The target is the SUKH-3 immunity protein from Rothia.

Target sequence: MIFLPARVREVLDSSGYSHRYAVSDYELNEIKALYQKFGIAINDRVVELMGVVGDRVLEYRNGSIPARGDVPYEISFCLRDVLGKSAKTNILNTRAHISWYEERLHVSGLVPVAIMPSGPMTFYFDDQENIYGILDDLVLGYQGRSLWNSVVKLFDGHDTHVPISRP

Starting nanobody, numbered sequentially along the chain: EVQLQASGGGLVQPGGSLRLSCAASGIGSGLWLMSWYRQAPGKQREVVATIYNNGNTQYQDSVEGRFTISRDMAKNTVYLQMNSLKPEDTAVYFCNALVFNDRLRLYWGQGTQVTVSS

The predicted pose of the binder on its target:
């Protein structure tokens, strides 16, 4: 039995996934293969995340930052959207680009996991199981210090504005 | 479309005060947050203060207690009240807005110079 926070189940239900919360083994293997194709190393925490949200578009509402009144936010964990057509042409996911943020955020193991479909913000997951939404030098942190706490912070709009510091 | 106009910079002595203003137009209903950033010569631009659409605020540690961000909802204007200014506060200050109407967009205003020197 997959144990998920109630908030995560609520978002999955409202996004049309109430029939099955777990991504199939076949779909998860395709996701792993795509990360490998782009040369992005992932750990078991990323695999756990993608086993629930992988290749899905989720809609959610939150009362903490009501940017558009009653219009839901969207986040896409569809890696084809996140990683693009080619690792050579996607500077956002090159090792050099990711290392640039790792150094300035003082984190390690950044892995791109999601985007906003209607915007240029990319979401990354790190070795401390926190989530960061990155748009140039604007960084929003969802720092739950564990996988599902960070996802709940993301869905609840409990972001913090994280400074980029000098290395 | 969206336009941000920052003003209020100037030359001030250590211990002095300045109030920066950032007038916004064209934002619409999708405002997520507005921030003040600063950039000192040769340094990377860094966030100083943030005000979210719901009124929550956040400050860089080095300015907390000295700077106050606020918003006049009727004028769509964000202010940065800077008290107890120090030479290390010398920088060009920029305001920005993260807006989500149909798309997520980050908009920047022109910078305004703040110089703290004897």
């Amino acid at each position: 039995m997959i144990f998920l926070p109630a908030r995560v189940r609520e978002v999955l239900d409202s996004s049309g996934y109430s029939h099955r919360y777990a991504v199939s083994d076949y779909e998860l293997n395709e996701i792993k293969a795509l990360y490998q194709k782009f040369g992005i190393a992932i750990n078991d925490r990323v695999v756990e995340l993608m086993g629930v949200v992988g290749d899905r578009v989720l809609e959610y509402r939150n009362g903490s930052i009501p940017a558009r009144g009653d219009v839901p936010y969207e986040i896409s964990f569809c890696l084809r959207d996140v990683l693009g057509k080619s690792a050579k042409t996607n500077i956002l996911n090159t090792r050099a680009h990711i290392s640039w943020y790792e150094e300035r955020l003082h984190v390690s193991g950044l892995v791109p996991v999601a985007i906003m479909p209607s915007g240029p913000m990319t979401f990354y997951f790190d070795d401390q199981e926190n989530i960061y939404g990155i748009l140039d030098d604007l960084v929003l942190g969802y720092q739950g210090r564990s996988l599902w706490n960070s996802v709940v912070k993301l869905f609840d709009g409990h972001d913090t504005h994280v400074p980029i510091s000098r290395p | 479309e969206v336009q941000l106009q920052a003003s209020g910079g100037g030359l001030v002595q250590p211990g002095g005060s300045l109030r920066l203003s950032c007038a916004a137009s064209g934002i619409g209903s999708g405002l997520w947050l507005m921030s003040w950033y600063r950039q000192a010569p040769g340094k990377q631009r860094e966030v100083v203060a943030t005000i979210y659409n719901n009124g929550n605020t956040q400050y860089q540690d080095s300015v907390e207690g000295r700077f106050t961000i606020s918003r006049d909802m009727a004028k769509n204007t964000v202010y940065l009240q800077m008290n107890s200014l120090k030479p290390e506060d010398t920088a060009v200050y920029f305001c920005n807005a993260l807006v989500f109407n149909d798309r997520l967009r980050l908009y920047w205003g022109q910078g305004t110079q703040v110089t703290v020197s004897s």

All structures and outcomes here are computed predictions, and real binding may differ.

## Asn54, Phe100 and Arg103

Do the nanobody replacements N54F, F100D and R103L compromise recognition of the target? Yes, predicted recognition suffers badly, and the starting design remains the reference. There, Asn54 in CDR2 hydrogen-bonds to the backbone of target Ser64, while in CDR3 Phe100 rests against target Arg68, Tyr73 and Met116, and Arg103 grazes target Ser118. The variant has no reliable bound arrangement, so the damage cannot be traced to one replacement.

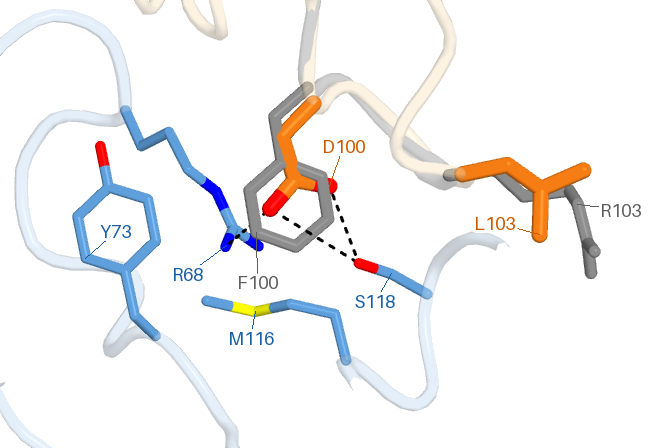
F100D and R103L near target Arg68, Tyr73, Met116 and Ser118, with old side chains gray, new ones orange and target residues blue. Here and below, any dashes link polar atoms that lie close in one sampled model; some don't hold up in repeat predictions, and the text doesn't count them.

## Phe100 and Asp102

Might the F100Y, D102P variant be expected to bind more poorly? No; it should bind better, and it becomes the reference. Tyr100 keeps the contact with target Tyr73 and trades those with Arg68 and Met116 for a hydrogen bond to the Glu74 backbone. Pro102, like the aspartate before it, hardly meets the target. Binder Leu104 gains contact with target Met116, though CDR3 loses backbone hydrogen bonds to target Arg68 and Ser118. The added hydroxyl, a stiffer loop or both may help.

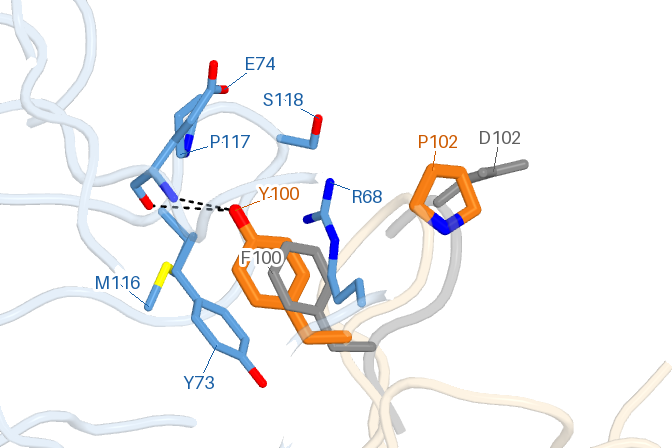
F100Y and D102P near target Arg68, Tyr73, Glu74 and Met116.

## Asn54, Tyr100 and Leu104

Judge the N54D, Y100D, L104Y variant: does binding drop? Yes, it is predicted to drop steeply, with no dependable placement on the target. The reference's Asn54 only brushes target Ser64, but Tyr100 engages target Tyr73 and Glu74, and Leu104 lies against target Met116 and Met121. Aspartate probably suits the largely nonpolar site at 100 poorly, though the other replacements may share the blame.

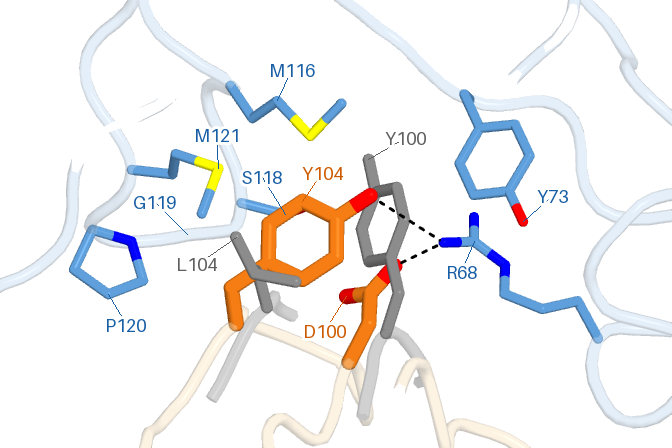
L104Y and Y100D near target Tyr73, Met116, Pro120 and Met121.

## Arg103

Does R103Y, at a best estimate, strengthen, weaken or preserve binding? It strengthens predicted binding and is carried forward. Both side chains lean on target Ser118, so the contacts do not explain the gain. A neutral ring may sit more comfortably on this uncharged loop than a flexible, charged chain.

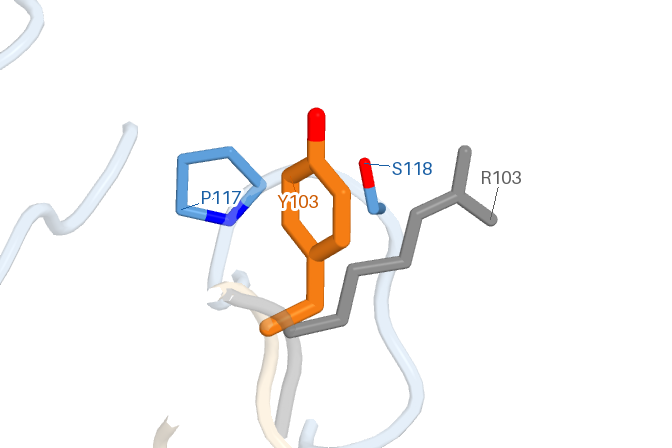
R103Y beside target Pro117 and Ser118.

## Ser29 and Tyr100

What's the binding verdict on S29G with Y100H? Unfavorable: much weaker binding is expected, and the reference stands. In CDR1, Ser29 touches target Arg68, whereas glycine makes no lasting contact. His100 still meets target Tyr73 but loses the hydrogen bond to Glu74, perhaps because it lacks tyrosine's reach. Either loss could matter.

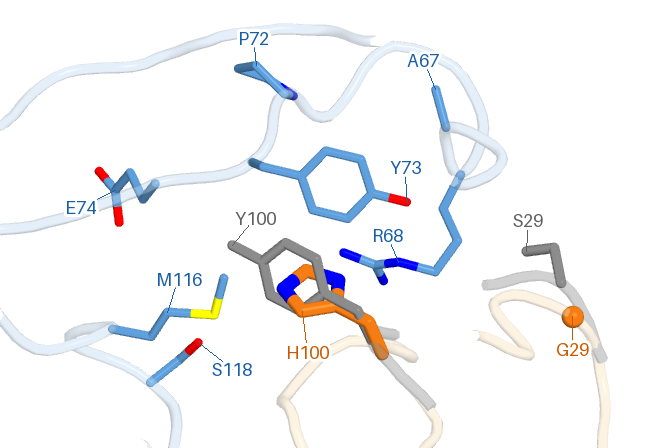
Y100H and S29G near target Arg68, Tyr73 and Glu74.

## Asn54

Does N54S compromise recognition? Yes, modelled recognition declines, so asparagine stays. Asn54 has no persistent contact in this reference, and serine merely skims target Ser64. The effect may be indirect: binder Tyr52 loses its packing and backbone hydrogen bond with target Asp159, while Tyr100 replaces binder Asn101 in bonding to target Arg68.

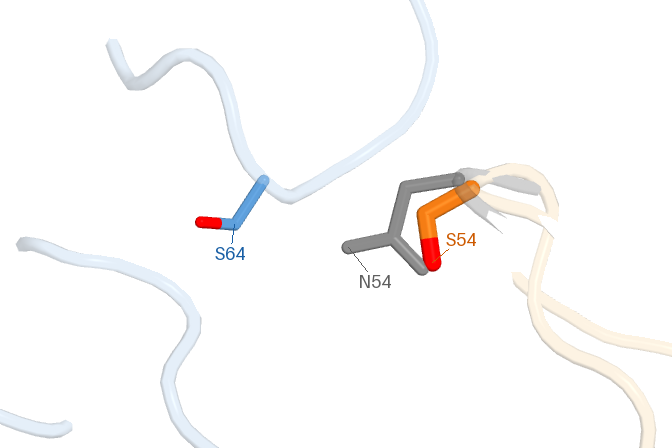
N54S beside target Ser64.

## Ser29

Might the S29D variant be expected to bind more poorly? No; binding should be similar, and the reference is unchanged. Ser29's contact with target Arg68 gives way to a faint one with Ala67, and no salt bridge forms. Binder Asn101 also lets go of target Arg68, while Asn54 regains its hydrogen bond to target Ser64, possibly offsetting the losses.

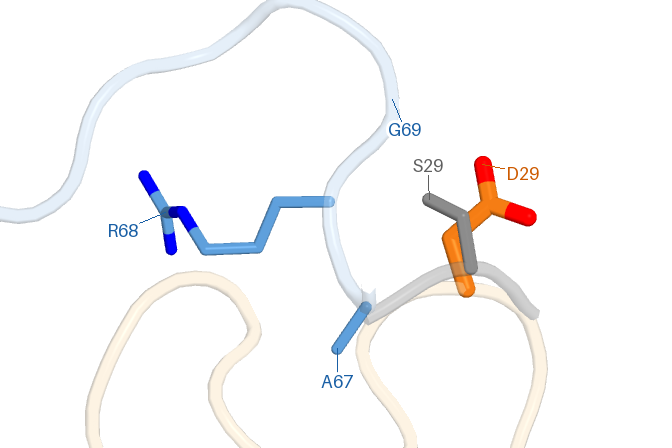
S29D near target Ala67, Arg68 and Gly69.

## Ser35

Judge the S35T variant: does binding drop? Yes, it drops sharply in the prediction, and serine is kept. Ser35 in CDR1 scarcely reaches target His161, while threonine presses against it. Meanwhile, framework Tyr37 loses its packing with target His161 and its hydrogen bond to the Asp137 backbone. The extra methyl group seems to crowd a closely fitted site.

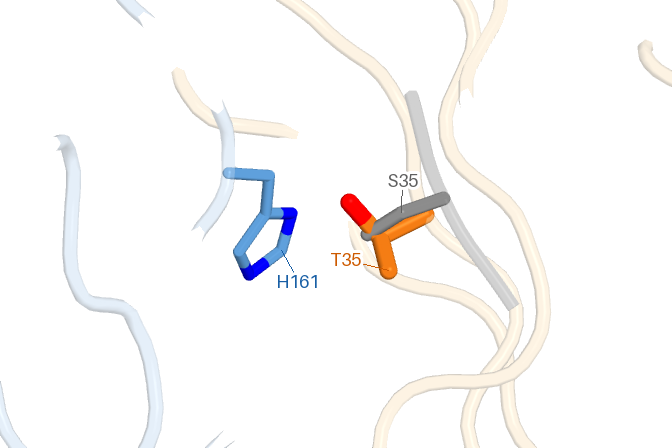
S35T beside target His161.

## Ser29, Tyr52 and Arg105

What is the best estimate for S29D, Y52W and R105Q together: stronger, weaker or unchanged binding? Stronger, by this estimate, and all three enter the reference. In CDR2, Trp52 gives up tyrosine's hydrogen bonds to the backbone of target Asp159 and His161. It still bonds to the Asp159 side chain, and its broader ring covers Asp159, Thr160 and His161. Asp29 loses serine's contact with target Arg68, and neither residue at 105 engages the target steadily. Since S29D alone changes little, tryptophan is a plausible source of the gain, but it is not separated from R105Q.

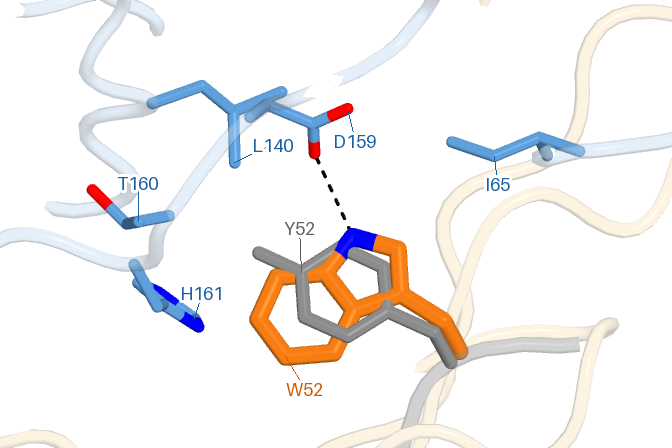
Y52W near target Asp159, Thr160 and His161.

## Asn54, Tyr100 and Tyr103

What's the binding verdict on N54S, Y100H and Y103R? Unfavorable: weaker predicted binding, so none is kept. Ser54 loses asparagine's packing and hydrogen bond with target Ser64. His100 retains target Tyr73 but not Met116 or Glu74, and Arg103 meets target Ser118 as tyrosine does. Earlier single replacements favor Asn54 and Tyr103, so histidine's share is uncertain.

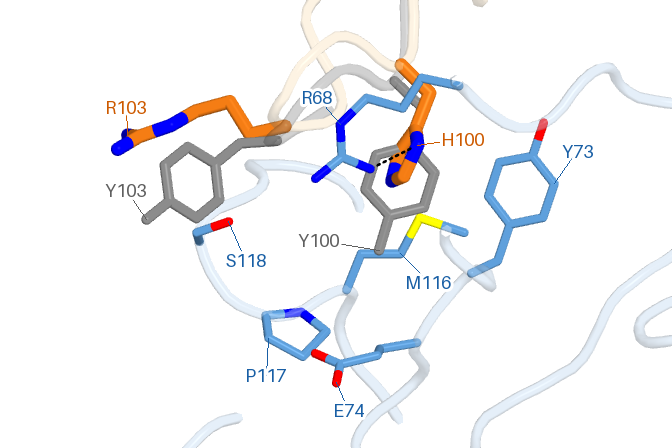
Y100H and Y103R near target Tyr73, Glu74, Met116 and Ser118.

## Gln58

Does Q58K compromise recognition? Yes, computed recognition weakens, and glutamine stays. Both CDR2 side chains hydrogen-bond to the backbone of target His161. Lysine adds a bond to target Thr160 but no longer lies against His161. That packing may be worth more than the new bond, or the charge may be costly to shield from water.

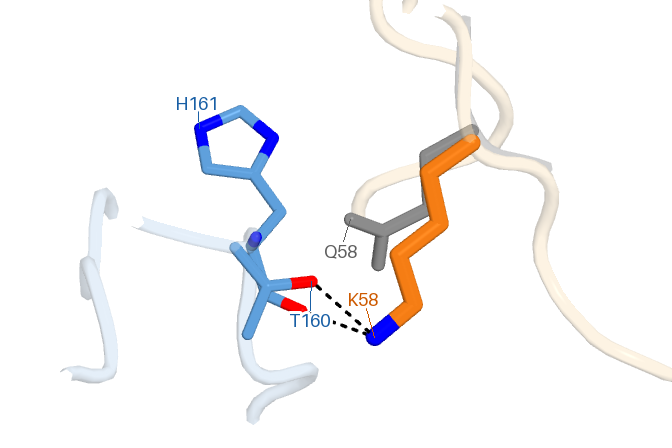
Q58K beside target Thr160 and His161.

## Gln58 and Tyr100

Might the Q58N, Y100I variant be expected to bind more poorly? Yes, far poorer binding is expected, and the reference holds. The shorter Asn58 loses glutamine's hydrogen bond and packing with target His161. Ile100 touches target Tyr73 but gives up Met116 and has no hydroxyl to offer the Glu74 backbone. Both sites probably need the longer reach, though their effects cannot be separated.

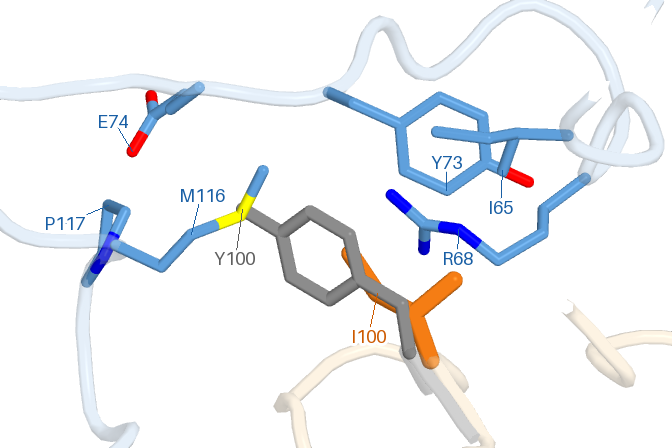
Y100I near target Tyr73, Glu74 and Met116.

## Gly30, Trp32 and Leu104

Judge the G30L, W32I, L104F variant: does binding drop? Yes, a large drop is predicted, and it is set aside. In CDR1, Leu30 firms up glycine's marginal contact with target Arg68. However, Trp32 spans target Ile65, Tyr73, Met116 and Leu140 and hydrogen-bonds to Asp159, while isoleucine reaches only Tyr73. Phe104 keeps leucine's contacts with target Met116 and Met121 but loses Pro120. Removing tryptophan from its hydrophobic site is the likeliest cause, though it is not tested alone.

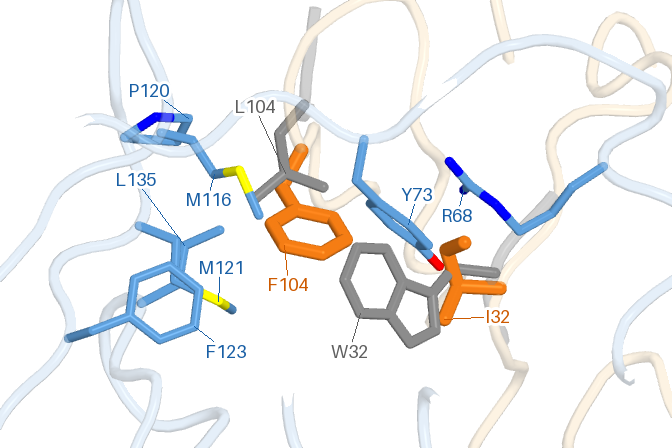
L104F and W32I near target Tyr73, Met116, Pro120 and Met121.

## Leu98

Is L98F estimated to strengthen, weaken or preserve binding? It weakens binding, by this estimate, so leucine remains. Leu98 in CDR3 sits loosely by target Leu135, Leu138 and Leu140, whereas phenylalanine fits against Met121, Leu138 and Leu140. The closer contacts do not explain the decline; the rigid ring may strain its surroundings.

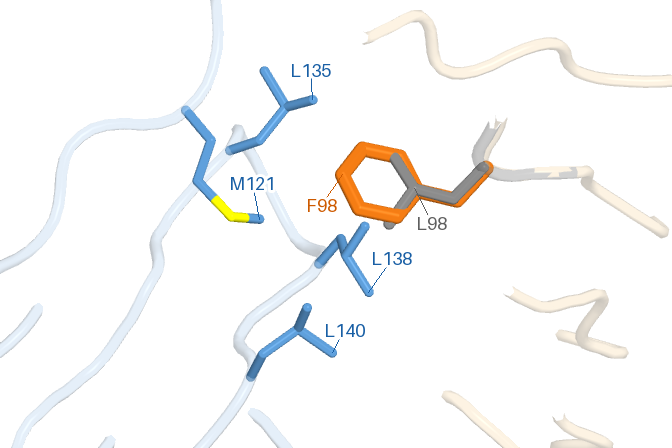
L98F among target Met121, Leu135, Leu138 and Leu140.

## Asn96

What's the binding verdict on N96Y? Unfavorable: binding is modelled as weaker, and asparagine stays. At the base of CDR3, Asn96 only grazes target Leu138, while tyrosine settles against it. Binder Leu98 also gains contact with that leucine, but binder Leu106 loses it, suggesting that the ring displaces a useful neighbor.

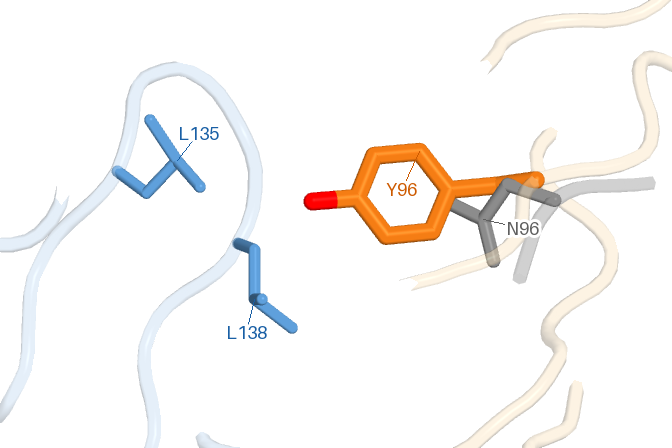
N96Y near target Leu135 and Leu138.

## Trp52, Leu104 and Leu106

Do W52K, L104H and L106A compromise recognition? Yes, predicted recognition deteriorates severely, leaving no credible bound arrangement, and the reference stands. There, Trp52 covers target Asp159 to His161, Leu104 meets target Met116, Pro120 and Met121, and Leu106 rests on target Leu135 and Leu138. Each replacement is more polar or smaller, so the combined loss of hydrophobic surface is a likely cause.

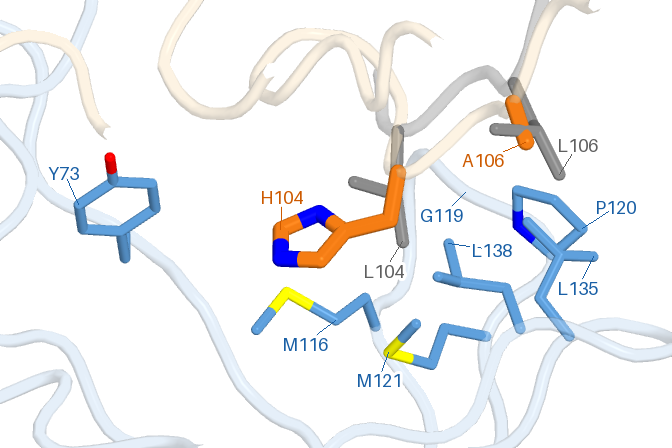
L104H and L106A near target Met116, Met121, Leu135 and Leu138.

## What the target asks of a binder

The best design carries S29D, Y52W, F100Y, D102P, R103Y and R105Q. It is predicted to bind far better than the start, with a confidently modelled interface.

Final sequence: EVQLQASGGGLVQPGGSLRLSCAASGIGDGLWLMSWYRQAPGKQREVVATIWNNGNTQYQDSVEGRFTISRDMAKNTVYLQMNSLKPEDTAVYFCNALVYNPYLQLYWGQGTQVTVSS

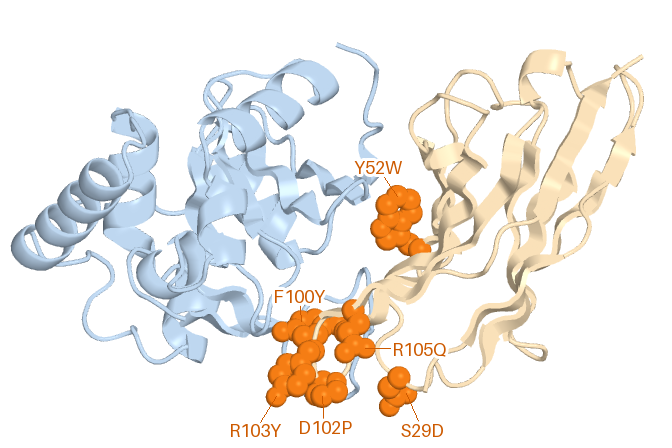
The final complex, with the target pale blue, the binder pale orange and side chains that differ from the start as orange spheres.

The predictions favor covering the target's hydrophobic surface with large aromatics at binder positions 32 and 100 and leucines at 104 and 106. Trp32 and Tyr100 also supply hydrogen bonds, to target Asp159 and the Glu74 backbone respectively. Most evidence for these four comes from combined replacements. Single replacements support tyrosine over arginine at 103 and asparagine over serine at 54.

Around target His161, the favored arrangement is a broad ring at binder position 52, neutral glutamine at 58 and a small serine at 35. Binder Tyr37, Val47 and Thr50 also hold this histidine, while framework Arg45 forms a salt bridge with target Asp137 and Gln44 meets target Trp100 and Arg104, although none of these is varied.

The predictions discourage extra bulk at binder positions 35, 96 and 98, even when it adds contact. Every variant with aspartate, histidine or isoleucine at 100 also fares worse, as does each that removes a tryptophan at 32 or 52.